Researcher: The target, a MepB family protein from an unclassified Halobacteriovorax, presents aromatic rings among basic and acidic side chains. How can a 94-residue minibinder cover such a surface when stripping water from unpaired charges is costly?

The target sequence is: MRRVFIGEIDIKKISEKLDSYIIHEEAQEYNGCSYIYEGKYYIQRSSKVTPKKVGQFVTLWKRDESGKTIPYHLNDPLDYVLIICDTESEQGYFLFPKDALVKKGILSSEYKEGKRGFRLYPKWDQATSKQAISSQKWQLDYFFNGTFQGIR

The starting binder is: DAAEKEAKALLKELEKLLKEAQKLQKEIKSASEGEKKKDKAKLDKIVKKPPEVLPEFHEALVDVKDEDAMEKLRKLLRMGTKMFFQAAIQIENN

Backbone model:
């Protein structure tokens, strides 16, 4: 069984399948990386279970030229955000296309600032609050059991 | 600001856990073999708590409007979790 270390990243790579692999050093608490897979640009994170609320949380931000943390933007060169949401007993991931994240206000647009992190509700979480149920409903359109092409 | 207050409260909780972990580490050095086993079990439970607090802290932190305060709080959390990480390594090596 893997030991729990705060801030340490357990990164699994499929080196033969990935191009332009970049570790996101300031996102390692959420196993942050980016890469090109089959011609598409992915930003990857692993979300974490929150002990006081149903669901999980993930940070998703970058730094601008002045070093300020900002959300990702619709104009950024990304196609998908992949969030691995495994627990000790469950395996799953969200594969969000850029457009879905823009529509839901997670990525910034010309008129609205996005978010630096957001909550996730995998299929196995029983959302009960109005906000959680609404979020889970749209998120499950992008949820898949197991692993994404062997990437962990 | 409520987000900043919540983030600070979570940091205080982390600080208390760290002090308890450090106390247990000192007691383990002088303990009998039976006492070491009990103390190591207690310490193991404590060092697993920061991963549980981390996402709650980050959720509060992303709502802090003062960017300088947000960055300072993030650095304080990183320092605290590194100290827990070092404590976990010491348990594994003993």
């Amino acid at each position: 069984m893997r030991r729990v270390f705060i801030g340490e990243i357990d990164i699994k790579k499929i080196s033969e399948k990935l191009d332009s692999y970049i570790i996101h050093e300031e996102a390692q608490e959420y196993n942050g990386c980016s890469y090109i897979y089959e011609g598409k640009y992915y930003i990857q994170r692993s979300s974490k279970v929150t002990p006081k609320k149903v669901g999980q949380f993930v940070t998703l931000w970058k730094r601008d030229e002045s070093g300020k943390t900002i959300p990702y933007h619709l104009n950024d060169p990304l196609d998908y955000v992949l969030i691995i949401c495994d627990t000790e007993s469950e395996q799953g991931y969200f594969l969000f296309p850029k457009d879905a994240l823009v529509k839901k206000g997670i990525l910034s647009s010309e008129y609205k600032e996005g978010k630096r992190g957001f909550r996730l509700y995998p299929k196995w979480d029983q959302a009960t609050s109005k906000q959680a149920i609404s979020s889970q409903k749209w998120q499950l359109d992008y949820f898949f059991n197991g692993t994404f092409q062997g990437i962990r | 600001d409520a987000a900043e207050k919540e983030a600070k409260a979570l940091l205080k909780e982390l600080e208390k856990l760290l002090k308890e972990a450090q106390k247990l580490q000192k007691e383990i050095k002088s303990a009998s073999e039976g006492e070491k086993k009990k103390d190591k079990a207690k310490l193991d439970k404590i060092v697993k708590k920061p991963p549980e607090v981390l996402p709650e802290f980050h959720e509060a932190l992303v709502d802090v409007k003062d960017e300088d305060a947000m960055e300072k709080l993030r650095k304080l959390l990183r320092m605290g979790t590194k100290m827990f990480f070092q404590a976990a390594i010491q348990i594994e090596n003993n």

Modeller: It approaches with helices 2 and 3. Every structure and outcome here comes from computational prediction, not an assay. Each trial is compared with the parent sequence, the best design so far.

Researcher: Binder E59, on helix 2, forms salt bridges with target K53 and R119 and rests against F57. Is binding lower or higher after E59W?

Modeller: Far lower, by prediction, with no reliable placement of the binder. Tryptophan removes the charge and adds bulk, probably leaving both basic partners unsatisfied.

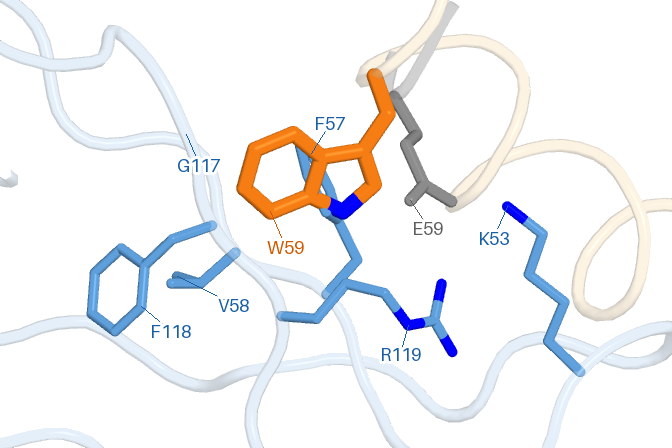
E59W near target K53, F57 and R119, with the old side chain gray, the new one orange and target residues blue. The close-ups each come from a single predicted structure, whose polar contacts are dashed; the description keeps to bonds found in a majority of the models.

Researcher: On helix 2, L54 touches target E29 and K48, while E56 touches target P51 and hydrogen-bonds to the K52 backbone. How would you classify L54D with E56L?

Modeller: Predicted binding is greatly decreased, and the pose is uncertain. Lost packing or a lost hydrogen bond could be responsible; the replacements cannot be separated.

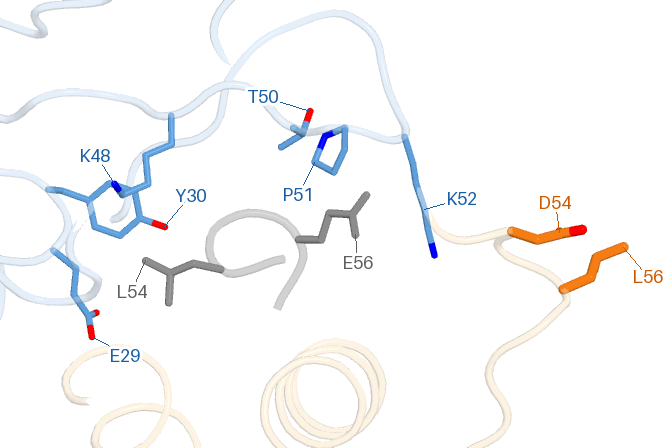
L54D and E56L near target E29, K48, P51 and K52.

Researcher: E59D keeps the charge that pairs with target K53 and R119. Would it mature affinity?

Modeller: No, it sharply erodes predicted affinity, leaving no dependable pose. Aspartate is one carbon shorter, so this position seems to need reach as well as charge.

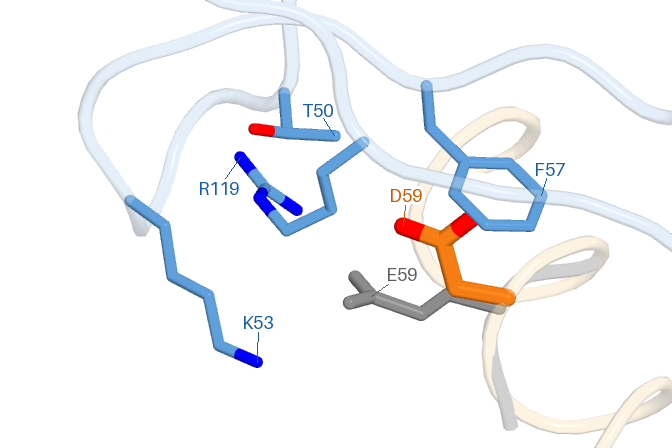
E59D near target K53, F57 and R119.

Researcher: Binder E71, on helix 3, forms a salt bridge with target R63. Is E71K worse than the parent sequence?

Modeller: Yes, modelled binding is worse. Its placement is unresolved, but lysine plausibly turns attraction into repulsion.

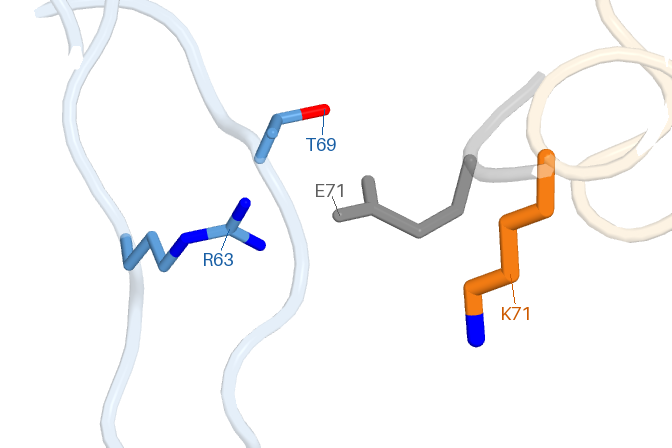
E71K near target R63 and T69.

Researcher: On helix 2, binder P51 has no steady contact, while E52 touches the target's own P51. Would you keep or drop P51A with E52D?

Modeller: Keep both in the parent sequence; predicted binding improves. D52 retains that contact, and A51 makes none. Binder V62 gains a backbone hydrogen bond to target R116, M70 meets target T69, and H58 trades its hydrogen bond to target E29 for packing. The helix may settle differently, but neither replacement earns credit alone.

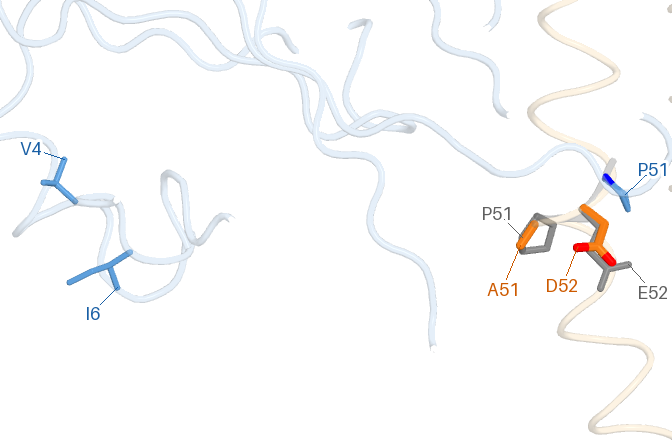
P51A and E52D near target V4, I6 and P51.

Researcher: Binder P55, on helix 2, lies against target K48 and T50; E67, on helix 3, touches target K68. Is binding lower or higher after P55Y with E67W?

Modeller: Much lower in the prediction, without a trustworthy pose. Either large ring could crowd the interface.

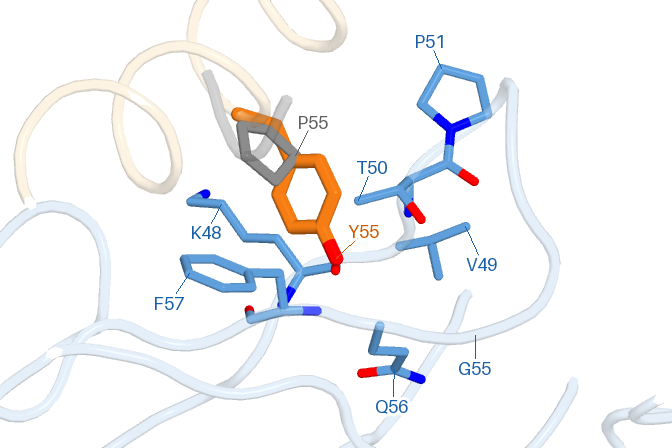
P55Y near target K48, T50 and F57.

Researcher: Binder F85, on helix 3, has no consistent target contact. Does F85N leave binding increased, decreased or unchanged?

Modeller: Increased, as computed, so it joins the parent sequence. N85 has no steady contact at this stage either. Elsewhere, binder L61, D68 and M70 engage target W61, K68 and R116 respectively, while other contacts lapse, suggesting an indirect effect.

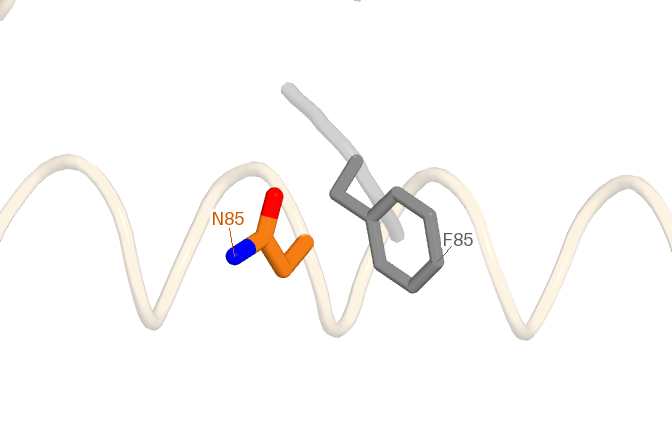
F85N, with no target residue close enough to draw.

Researcher: Binder V62, on helix 2, nestles against target F57, W61 and R116. Is V62L affinity-maturing?

Modeller: No, predicted affinity falls steeply. Leucine still touches F57 and R116, but both it and binder L61 lose target W61. The longer side chain probably fits this space poorly.

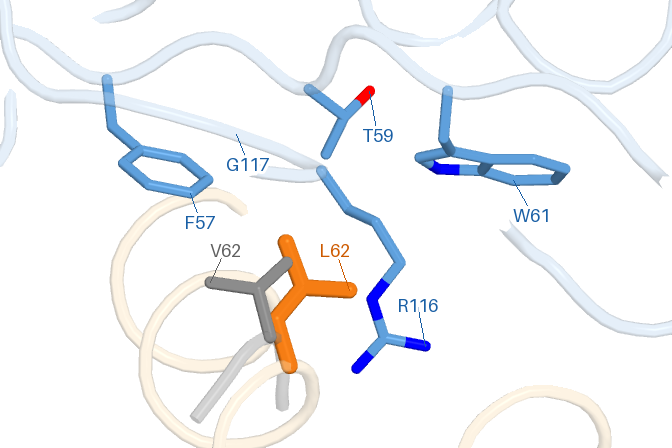
V62L near target F57, W61 and R116.

Researcher: Binder E67 now forms a salt bridge with target R116. Does E67A bind worse?

Modeller: No, the two are predicted to be comparable, and E67 stays. Alanine loses the bridge, which may barely repay the cost of shedding water.

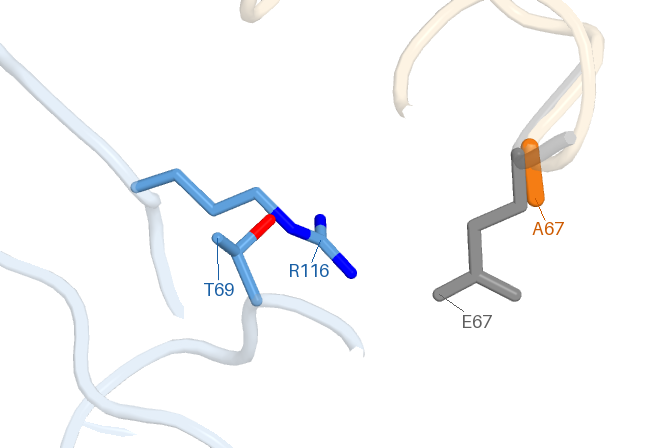
E67A near target T69 and R116.

Researcher: Binder R78, on helix 3, pairs with target E29 and hydrogen-bonds to the E25 backbone. Keep or drop R78A?

Modeller: Either way; expected binding doesn't shift, so R78 remains. Alanine gives up both interactions, suggesting they contribute little overall.

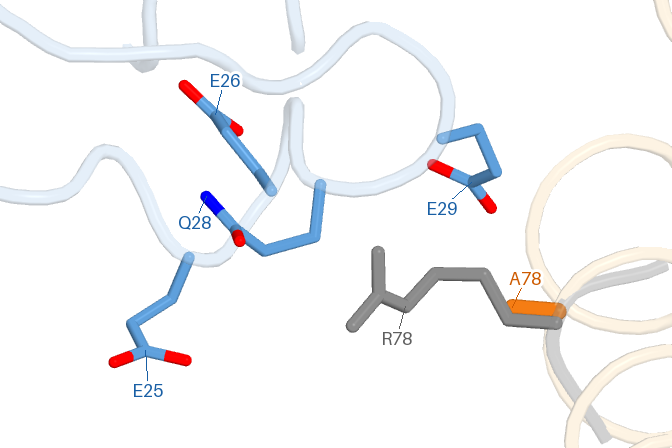
R78A near target E25, E26 and E29.

Researcher: Binder R74, on helix 3, lies against target W61 and T69, near the like charge of R63. Does R74H lower or raise binding?

Modeller: It lowers predicted binding. Histidine keeps W61 but loses T69, and binder L61 and D68 lose their target contacts. A short ring probably cannot substitute for a long, positive side chain.

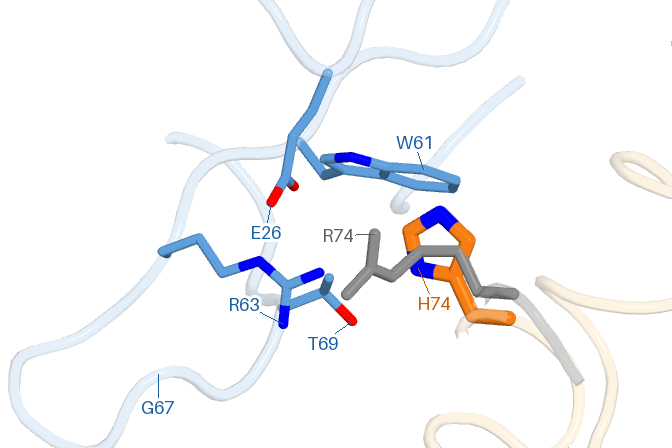
R74H near target W61, R63 and T69.

Researcher: How would you classify R74K, at that same spot against target W61 and T69?

Modeller: Essentially unchanged in predicted binding, so R74 stays. Lysine touches W61, hydrogen-bonds to T69 and pairs with target E26. Length and positive charge appear sufficient here.

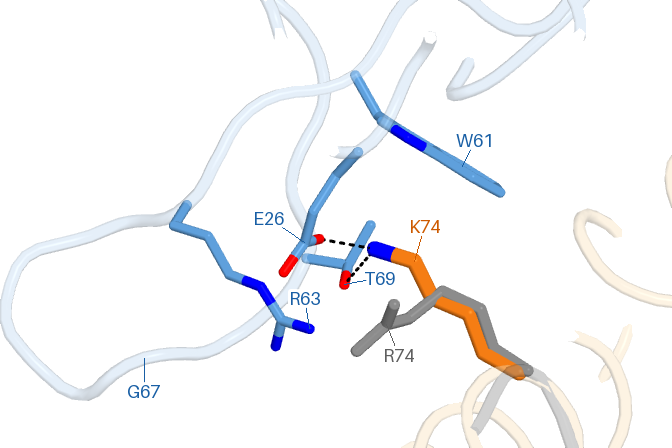
R74K near target E26, W61 and T69.

Researcher: Binder E71 now touches target K68 and hydrogen-bonds to the T69 side chain and backbone. Would E71L mature affinity?

Modeller: No, it erodes computed affinity. Leucine makes no lasting contact. Together with E71K, this suggests the site prefers an acidic hydrogen-bond acceptor.

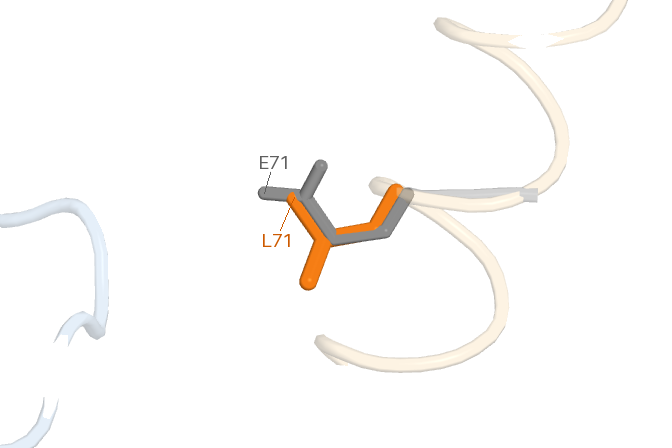
E71L, with no target residue close enough to draw.

Researcher: Binder L77, on helix 3, has no regular target partner. Is L77Q worse than the parent sequence?

Modeller: No, it is predicted to bind better, and it carries forward. Glutamine hydrogen-bonds to target E29, and binder E71 regains its bridge to target R63 as nearby contacts shift. The amide probably helps by offering a donor that leucine lacks.

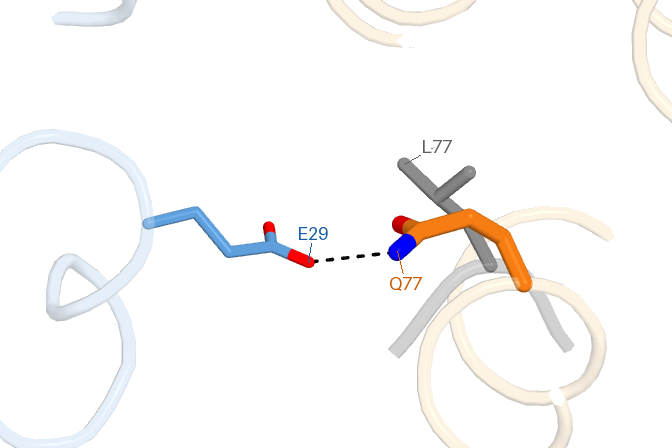
L77Q near target E29.

Researcher: Binder I91, near the end of helix 3, also lacks a steady target contact. Keep or drop I91Q?

Modeller: Drop it; predicted binding suffers badly. Glutamine has no steady partner either, so contacts don't explain this. Isoleucine might support the binder's own fold.

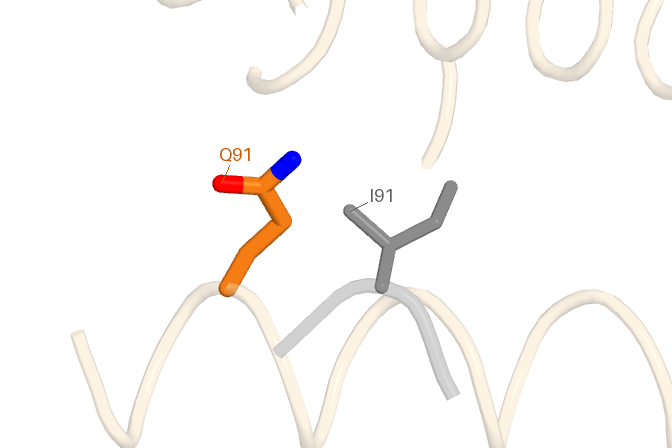
I91Q, with no target residue close enough to draw.

Researcher: Binder P50, on helix 2, touches target I6. Is binding lower or higher after P50F?

Modeller: Higher, as modelled, and F50 enters the parent sequence. It still touches I6, while binder M70 and E71 rearrange their contacts. The ring may cover this nonpolar residue better, or removing proline may ease the helix.

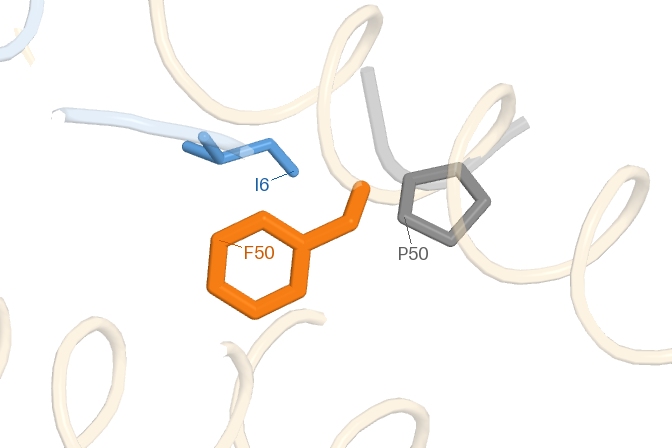
P50F near target I6.

Researcher: Binder R78 now pairs with target E26, close to target R63. How does R78K affect binding?

Modeller: It is about unchanged by prediction, so R78 stays. Lysine keeps the same bridge, though the alanine result suggests this position is simply tolerant.

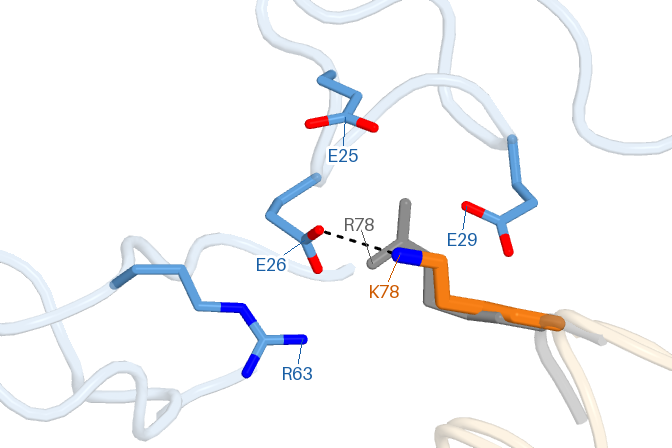
R78K near target E26 and R63.

Researcher: Binder D44, on helix 2, pairs with target R3. Binder R74 now bridges target E26 and E29, hydrogen-bonds to the E26 backbone and touches W61. Would D44L with R74K mature affinity?

Modeller: No, expected affinity drops greatly, and no convincing pose emerges. The earlier tolerance of R74K casts suspicion on D44L, but R74 has different partners in this parent sequence, so the cause remains open.

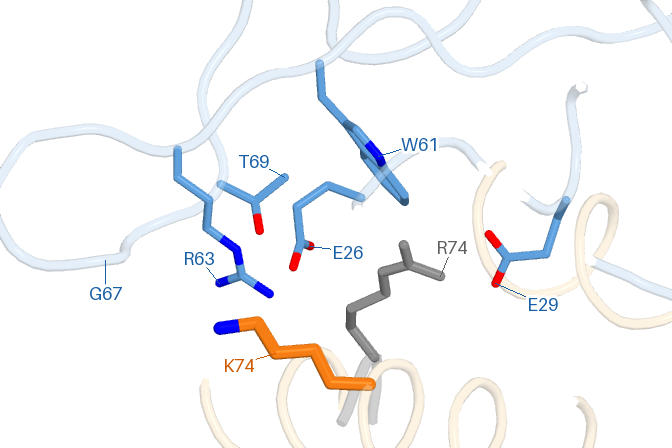
R74K near target E26, E29 and W61.

Researcher: Which design ranks best overall?

Modeller: The one carrying P50F, P51A, E52D, L77Q and F85N. It ranks far above the start, with a confidently predicted interface.

Its sequence is: DAAEKEAKALLKELEKLLKEAQKLQKEIKSASEGEKKKDKAKLDKIVKKFADVLPEFHEALVDVKDEDAMEKLRKLQRMGTKMFNQAAIQIENN

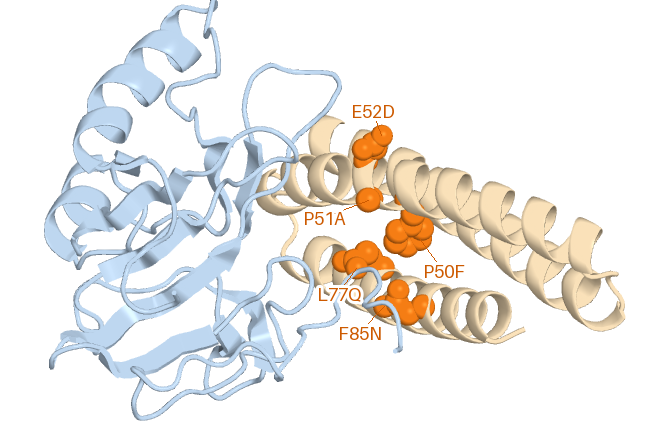
The final complex, with the target pale blue, the binder pale orange and side chains that differ from the start as orange spheres.

Researcher: What does this target want from a binder?

Modeller: On helix 2, the predictions favor glutamate at 59, reaching target K53 and R119, and compact valine at 62 against target F57 and W61. Binder H58 sits against target Y30 and F57, though no trial varies it. They also favor phenylalanine at 50 beside target I6, and binder A51 with D52 as a pair.

On helix 3, they favor glutamate at 71 for target R63 and T69, a long positive side chain at 74 across target W61, and glutamine at 77 for target E29. Asparagine is preferred to phenylalanine at 85; in the final complex it touches target F5 and hydrogen-bonds to the I6 backbone. Binder positions 67 and 78 each tolerate alanine despite their salt bridges.

The predictions argue against shortening or enlarging binder E59, lengthening V62, removing the acid at 71, or placing histidine at 74 or glutamine at 91. The pairs L54D with E56L, P55Y with E67W, and D44L with R74K are also best avoided.